The target was GH17692 from Drosophila grimshawi.

Target sequence: MADQYEVLESLALQESVETEILDKCRQSPNGATNMAELLADKRSHIAMPGIYLMAAMNLCSQGKVRVQQKGQHLTEDASTADNLIITLLN

Starting antibody Fv, numbered sequentially along each chain: VH: EVQLVESGGDLVKPGGSLKLSCAASRFTYFFDYMSWVRQTPDKRLEWVATINLVVGIKYYPDSVKGRFTISRDNAKNTLYLQMSSLRSEDTAMYYCARHSFVSREYWGQGTSVTVSS VL: DVVMTQTPLSLPVSLGDQASISCRSSQSLLDDFGYNRLHWYLQKPGQSPKVLMYKASNRASGVSDRFSGSGSGTDFTLKISRVEAEDLGVYFCSQLLHAPITFGAGTKLELK

All structures and binding outcomes here were computed, and none was measured.

## Variant 1: heavy 31, 54 and 102

The edits were heavy p.Phe31Ile/p.Val54Phe/p.Val102Tyr. In the starting design, the first reference, Phe31 lay against target Ser10, Leu13, Gln14, Ile51 and Met54, Val54 against target Met54, and Val102 against target Glu9 and Ser10.

Predicted binding was essentially unchanged, and the reference stayed. In a shifted pose, Ile31 met target Gly50, Ile51 and Met54, Phe54 grazed target Leu53, and Tyr102 met target Glu6 and Ser10. The rearrangement apparently traded contacts without net benefit.

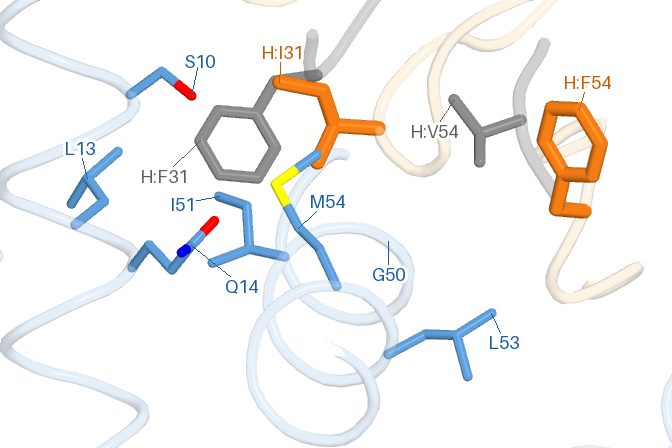
Heavy p.Phe31Ile/p.Val54Phe near target Leu13, Ile51 and Met54, with old side chains gray, new ones orange and target residues blue. These views use one predicted model apiece and draw its polar contacts as dashes; the text goes by what most predictions agree on, which may be fewer bonds.

## Variant 2: heavy 103

Heavy p.Ser103Asp replaced a CDR-H3 serine that hydrogen-bonded to target Glu6.

The variant ranked worse, and the model could not place it reliably. Exchanging a hydroxyl donor for a carboxylate probably set two negative charges against each other.

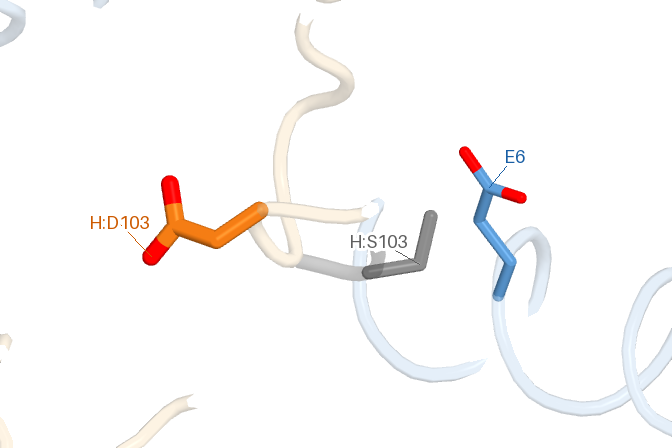
Heavy p.Ser103Asp and target Glu6, overlaid on the reference pose.

## Variant 3: heavy 29, 52 and 55

In heavy p.Tyr29Phe/p.Asn52Asp/p.Val55Thr, Tyr29 had no lasting target contact, Asn52 skimmed target Gly50, and Val55 rested on target Leu53.

The edits were predicted to stabilize the complex, and this variant became the reference. Asp52 hydrogen-bonded to the backbone of target Gly50, Thr55 touched target Pro49 and Leu53, and Phe29 remained unengaged. A carboxylate suits the exposed backbone amides at the start of a helix, which may explain the gain, although no edit was tested alone.

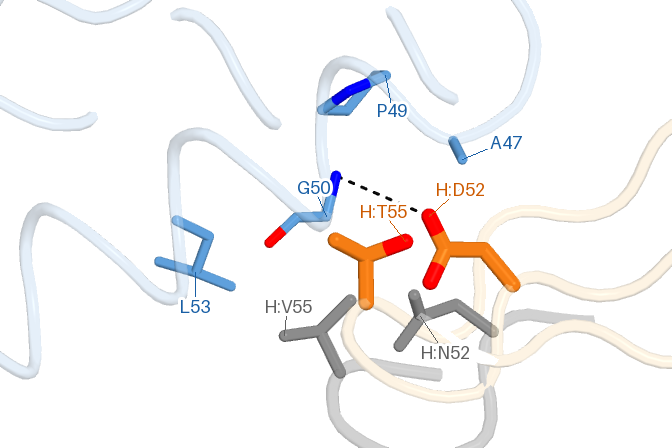
Heavy p.Asn52Asp/p.Val55Thr near target Pro49, Gly50 and Leu53.

## Variant 4: heavy 31 and 102, light 99

Heavy p.Phe31Glu/p.Val102His came with light p.Ala99Thr. Phe31 bridged two target helices, Val102 touched target Glu6, Glu9 and Ser10, and Ala99 touched target Ile46.

Predicted binding was reduced. Glu31 hydrogen-bonded to target Ser10 and His102 to the backbone of target Glu9, while Thr99 made only glancing contact. The new bonds may not have repaid the loss of aromatic cover over target Leu13, Ile51 and Met54.

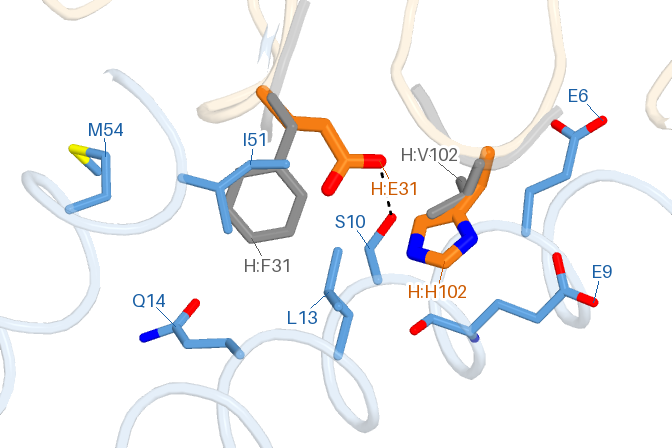
Heavy p.Phe31Glu/p.Val102His near target Glu9, Ser10, Leu13 and Ile51.

## Variant 5: heavy 104, light 35 and 96

Heavy p.Arg104Trp was combined with light p.Tyr35Phe/p.Leu96Gln. Arg104 formed a salt bridge with target Asp3, Tyr35 hydrogen-bonded to target Glu9, and Leu96 brushed target Ile46.

The variant was far less likely to bind, by the model, and had no dependable pose. Removing two partners of the target's acidic residues was a plausible cause.

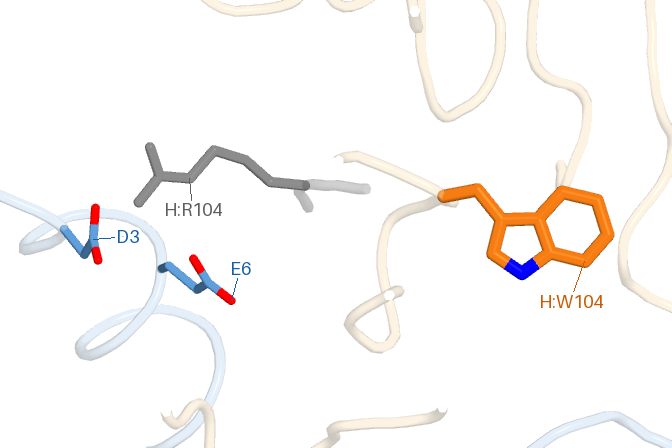
Heavy p.Arg104Trp near target Asp3 and Glu6, overlaid on the reference pose.

## Variant 6: heavy 52 and 54

Heavy p.Asp52Phe/p.Val54Thr altered CDR-H2, where Asp52 bonded to the backbone of target Gly50 and Val54 lay against target Gly50 and Met54.

This variant ranked far worse, with no trustworthy placement. Phenylalanine could not supply the side-chain hydrogen bond and may have crowded the helix, while threonine made a nonpolar contact more polar.

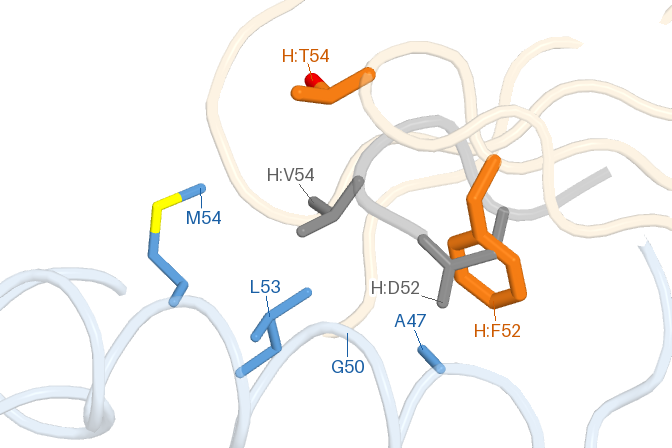
Heavy p.Asp52Phe/p.Val54Thr near target Gly50 and Met54, overlaid on the reference pose.

## Variant 7: light 32, 33 and 99

The edits were light p.Asp32Pro/p.Phe33Glu/p.Ala99Leu. Asp32 paired with target Lys42, Phe33 covered target Leu13, Val17 and Met48, and Ala99 touched target Ile46.

They were predicted to destabilize the complex greatly, and the pose was uncertain. A charge facing the hydrophobic patch was a likely liability, though proline could also have distorted CDR-L1.

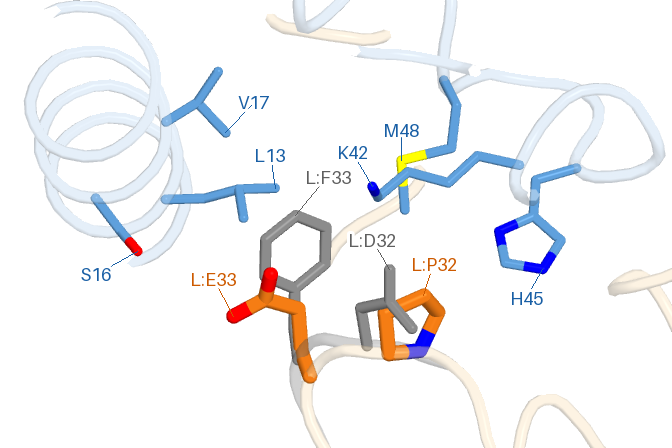
Light p.Asp32Pro/p.Phe33Glu near target Leu13, Val17, Lys42 and Met48.

## Variant 8: light 98

Light p.His98Gln changed a CDR-L3 residue that only skirted target Ser44, His45 and Ile46.

The variant ranked about level with the reference, which was kept. Gln98 just reached target Arg43, and neighboring contacts rearranged. This peripheral side chain seemed to contribute little in either form.

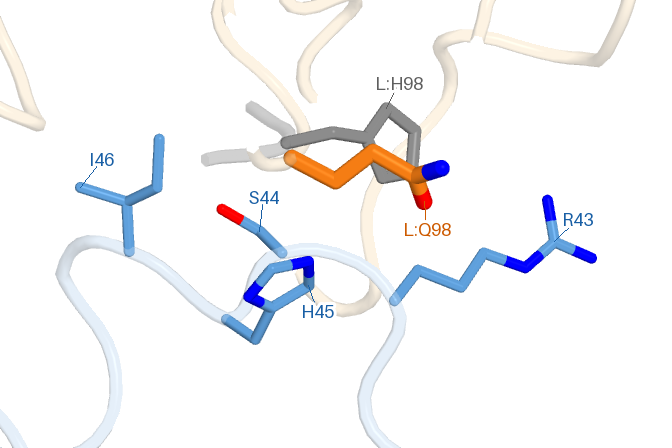
Light p.His98Gln beside target Arg43, Ser44, His45 and Ile46.

## Variant 9: heavy 52 and 57, light 99

Heavy p.Asp52Gln/p.Ile57Trp accompanied light p.Ala99Thr. Asp52 held the backbone of target Gly50, Ile57 touched target Pro49, and Ala99 touched target Ile46.

A weaker binder was expected. Trp57 spread across target Pro49, Gly50, Leu53, Glu76, Ala78 and Ala81 and bonded to the backbone of target Thr75, but Gln52 disengaged and Thr99 made scant contact. The broader surface apparently did not offset losses such as the Asp52 bond.

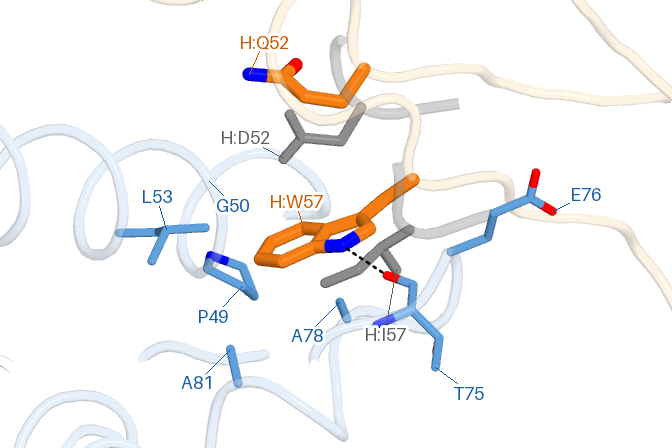
Heavy p.Asp52Gln/p.Ile57Trp near target Pro49, Gly50, Leu53 and Glu76.

## Variant 10: heavy 55, light 35

Heavy p.Thr55Tyr was paired with light p.Tyr35Pro. Thr55 sat against target Pro49 and Leu53, and Tyr35 hydrogen-bonded to target Glu9.

Predicted binding was sharply reduced, and no reliable pose emerged. Proline removed the hydroxyl serving target Glu9, and tyrosine may have been too bulky at heavy 55.

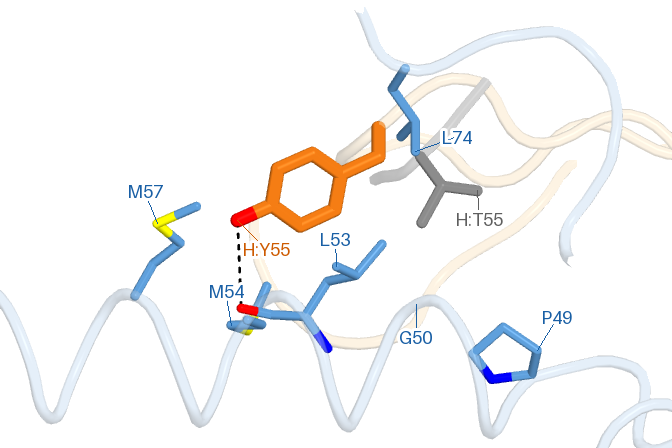
Heavy p.Thr55Tyr near target Pro49, Leu53 and Met54.

## Variant 11: heavy 57

Heavy p.Ile57Glu replaced the CDR-H2 isoleucine resting on target Pro49.

The variant ranked better and became the reference. Glu57 formed a salt bridge with target Arg43, while heavy Thr55 lost touch with target Leu53. The gain belonged to this single edit, probably because an acid complemented the target's basic loop.

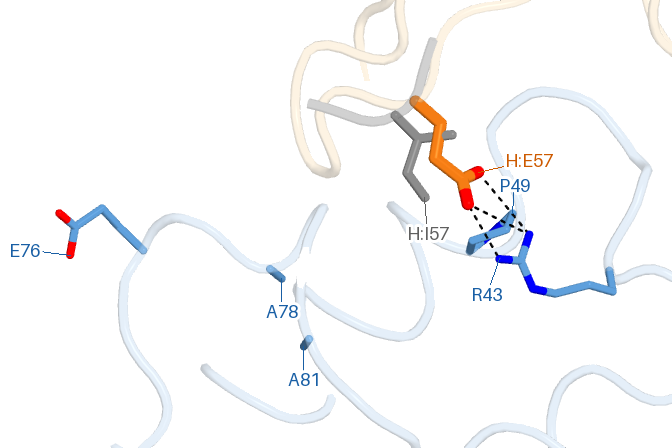
Heavy p.Ile57Glu near target Arg43 and Pro49.

## Variant 12: heavy 29 and 31, light 101

Heavy p.Phe29Lys/p.Phe31Tyr came with light p.Ile101Met. In this reference, Phe29 touched target Glu6, Phe31 still spanned both helices, and Ile101 met target Ile46.

The model made binding much less likely. Tyr31 kept target Leu13, Ile51 and Met54, but Lys29 and Met101 found no steady partner. The salt bridges from heavy Glu57 to target Arg43 and light Asp32 to target Lys42 disappeared, with Asp32 turning to Arg43. These scattered losses may have added up.

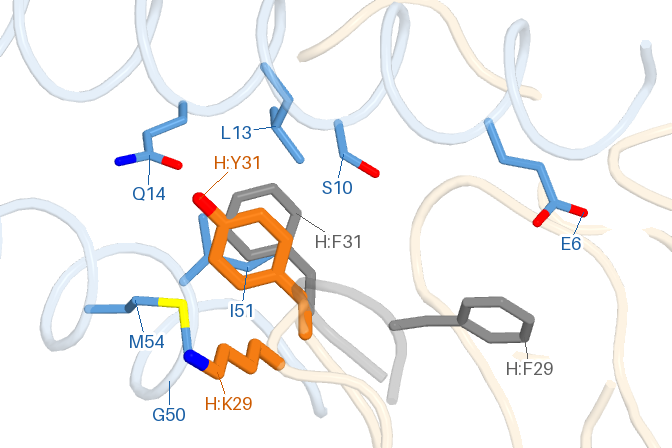
Heavy p.Phe29Lys/p.Phe31Tyr near target Glu6, Leu13, Ile51 and Met54.

## Variant 13: heavy 31, light 32

Heavy p.Phe31Tyr was joined by light p.Asp32Asn. Phe31 contacted target Ser10, Leu13, Gln14, Ile51 and Met54, and Asp32 was salt-bridged to target Lys42.

Predicted binding was improved, making this the reference. Tyr31 retained the three hydrophobic partners, while Asn32 stayed against target Lys42 and hydrogen-bonded to target Tyr52. That bond may have helped, but neither edit was isolated. The result suggested that Tyr31 alone had not caused the decline in variant 12.

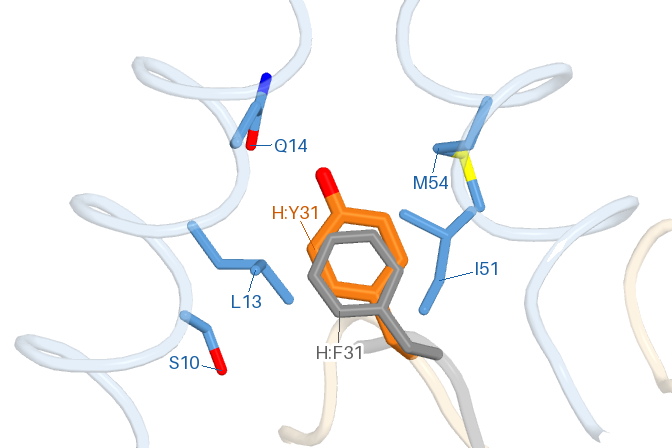
Heavy p.Phe31Tyr near target Leu13, Ile51 and Met54.

## Variant 14: light 35 and 97

In light p.Tyr35Val/p.Leu97His, Tyr35 had bonded to target Glu9, while Leu97 had leaned on target His45 and shared a backbone hydrogen bond with target Ile46.

The pair was predicted to destabilize the complex. His97 preserved both interactions, but Val35 no longer engaged the target, and light Lys55 lost its bond to target Tyr5. Loosening along this helix seemed the likelier cause.

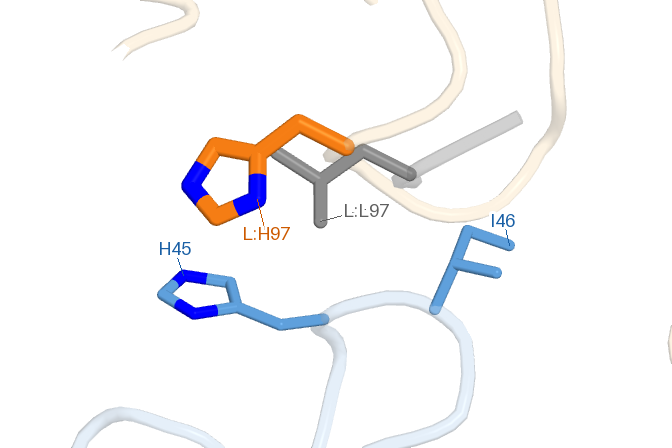
Light p.Leu97His beside target His45 and Ile46.

## Variant 15: light 35, 96 and 97

The edits were light p.Tyr35Phe/p.Leu96His/p.Leu97Ala. Tyr35 bonded to target Glu9, Leu96 grazed target Ile46, and Leu97 held target His45 and Ile46.

The variant ranked far worse. His96 gained a backbone hydrogen bond with target His45, but Phe35 disengaged, Ala97 lost the bond to target Ile46, and light Asn32 lost its contacts. The light chain's hold had probably slackened on both the helix and the loop.

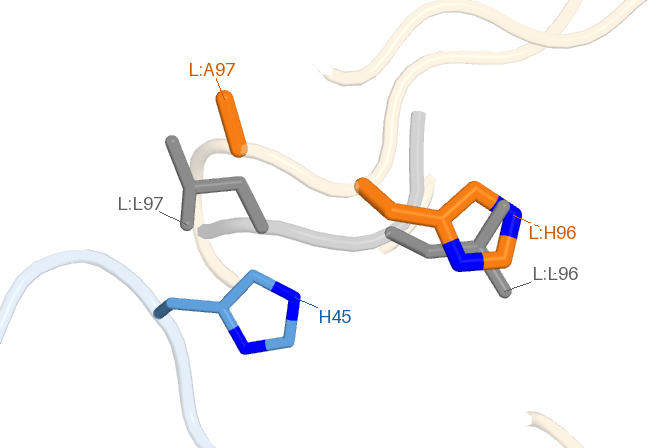
Light p.Leu96His/p.Leu97Ala beside target His45.

## Variant 16: heavy 31, 59 and 102

Heavy p.Tyr31Gln/p.Tyr59Leu/p.Val102Ile changed all three heavy CDRs. Tyr31 covered target Leu13, Ile51 and Met54, Tyr59 met target Ile46, and Val102 met target Glu6 and Glu9.

The variant was expected to be a much weaker binder. Ile102 lay against target Glu9, Ser10 and Leu13, but Gln31 and Leu59 made no sustained contact. Withdrawing two rings from hydrophobic surfaces probably accounted for much of the loss.

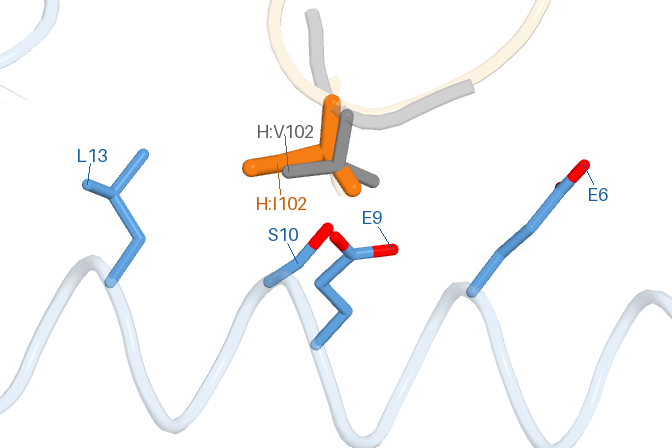
Heavy p.Val102Ile near target Glu6, Glu9, Ser10 and Leu13.

## Variant 17: heavy 100 and 103, light 33

Heavy p.Ser100Ile/p.Ser103Asn accompanied light p.Phe33Asp. Ser100 brushed target Glu6, Ser103 bonded to it and touched target Tyr5, and Phe33 covered target Leu13, Val17, Met48 and Ile51.

Predicted binding fell steeply, leaving no credible pose. As in variant 7, an acid replaced the ring over the hydrophobic patch, although the bulkier CDR-H3 residues could have shared the blame.

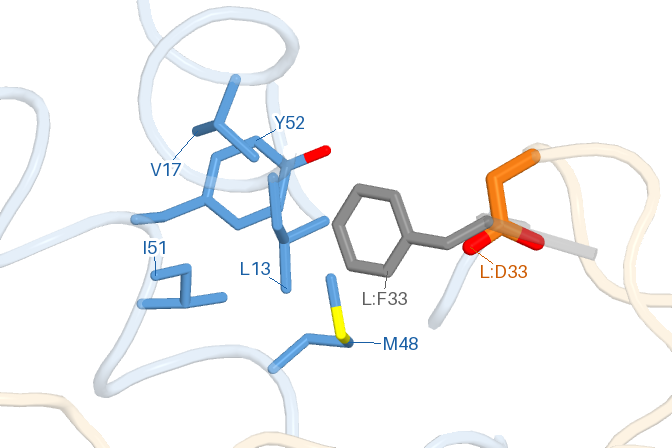
Light p.Phe33Asp near target Leu13, Val17, Met48 and Ile51.

## Variant 18: heavy 102, light 97

Heavy p.Val102Arg was combined with light p.Leu97Glu. Val102 lay against target Glu6 and Glu9, and Leu97 held target His45 and Ile46.

The variant ranked far worse and could not be placed with confidence. Arginine might have complemented the glutamates, but fitting two long, charged side chains into the interface may have cost more.

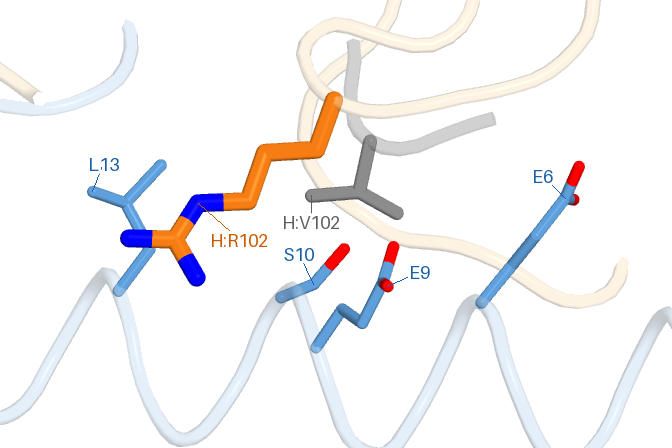
Heavy p.Val102Arg near target Glu6, Glu9, Ser10 and Leu13.

## The final design

Variant 13 was the best overall, carrying heavy p.Tyr29Phe/p.Phe31Tyr/p.Asn52Asp/p.Val55Thr/p.Ile57Glu and light p.Asp32Asn. It ranked far better than the start, with a moderately confident predicted interface.

Final sequence: VH: EVQLVESGGDLVKPGGSLKLSCAASRFTFFYDYMSWVRQTPDKRLEWVATIDLVTGEKYYPDSVKGRFTISRDNAKNTLYLQMSSLRSEDTAMYYCARHSFVSREYWGQGTSVTVSS VL: DVVMTQTPLSLPVSLGDQASISCRSSQSLLDNFGYNRLHWYLQKPGQSPKVLMYKASNRASGVSDRFSGSGSGTDFTLKISRVEAEDLGVYFCSQLLHAPITFGAGTKLELK

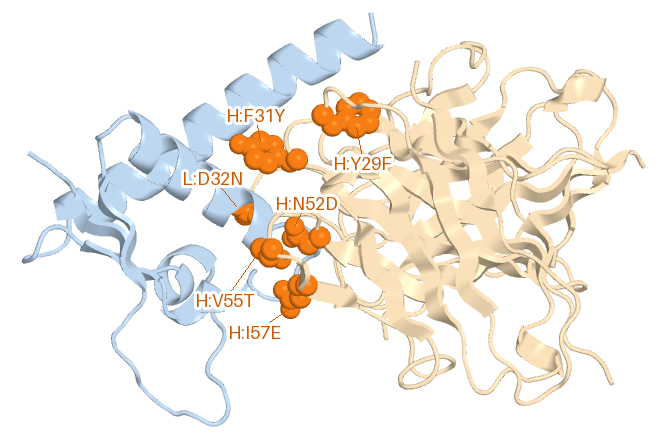
The final complex, with the target pale blue, the binder pale orange and side chains differing from the start as orange spheres.

The predictions favored aromatic rings at heavy 31, heavy 101 and light 33, covering the target's patch of Leu13, Val17, Met48, Ile51 and Met54. Target Ile46 was held by heavy Tyr33 and Tyr59, light Ala99 and Ile101, and the backbone of light 97.

Around this core, they favored hydroxyls at heavy 103 and light 35 for target Glu6 and Glu9, aspartate at heavy 52 for the backbone of target Gly50, and asparagine at light 32 for target Tyr52. Glutamate was preferred at heavy 57, although its salt bridge to target Arg43 was absent from the final model.

The predictions disfavored an acid facing target Glu6, charged or amide side chains in place of the rings over the hydrophobic patch, and removal of light Tyr35 or heavy Asp52. Most of these preferences were inferred from combined edits, so they applied less certainly to any single residue.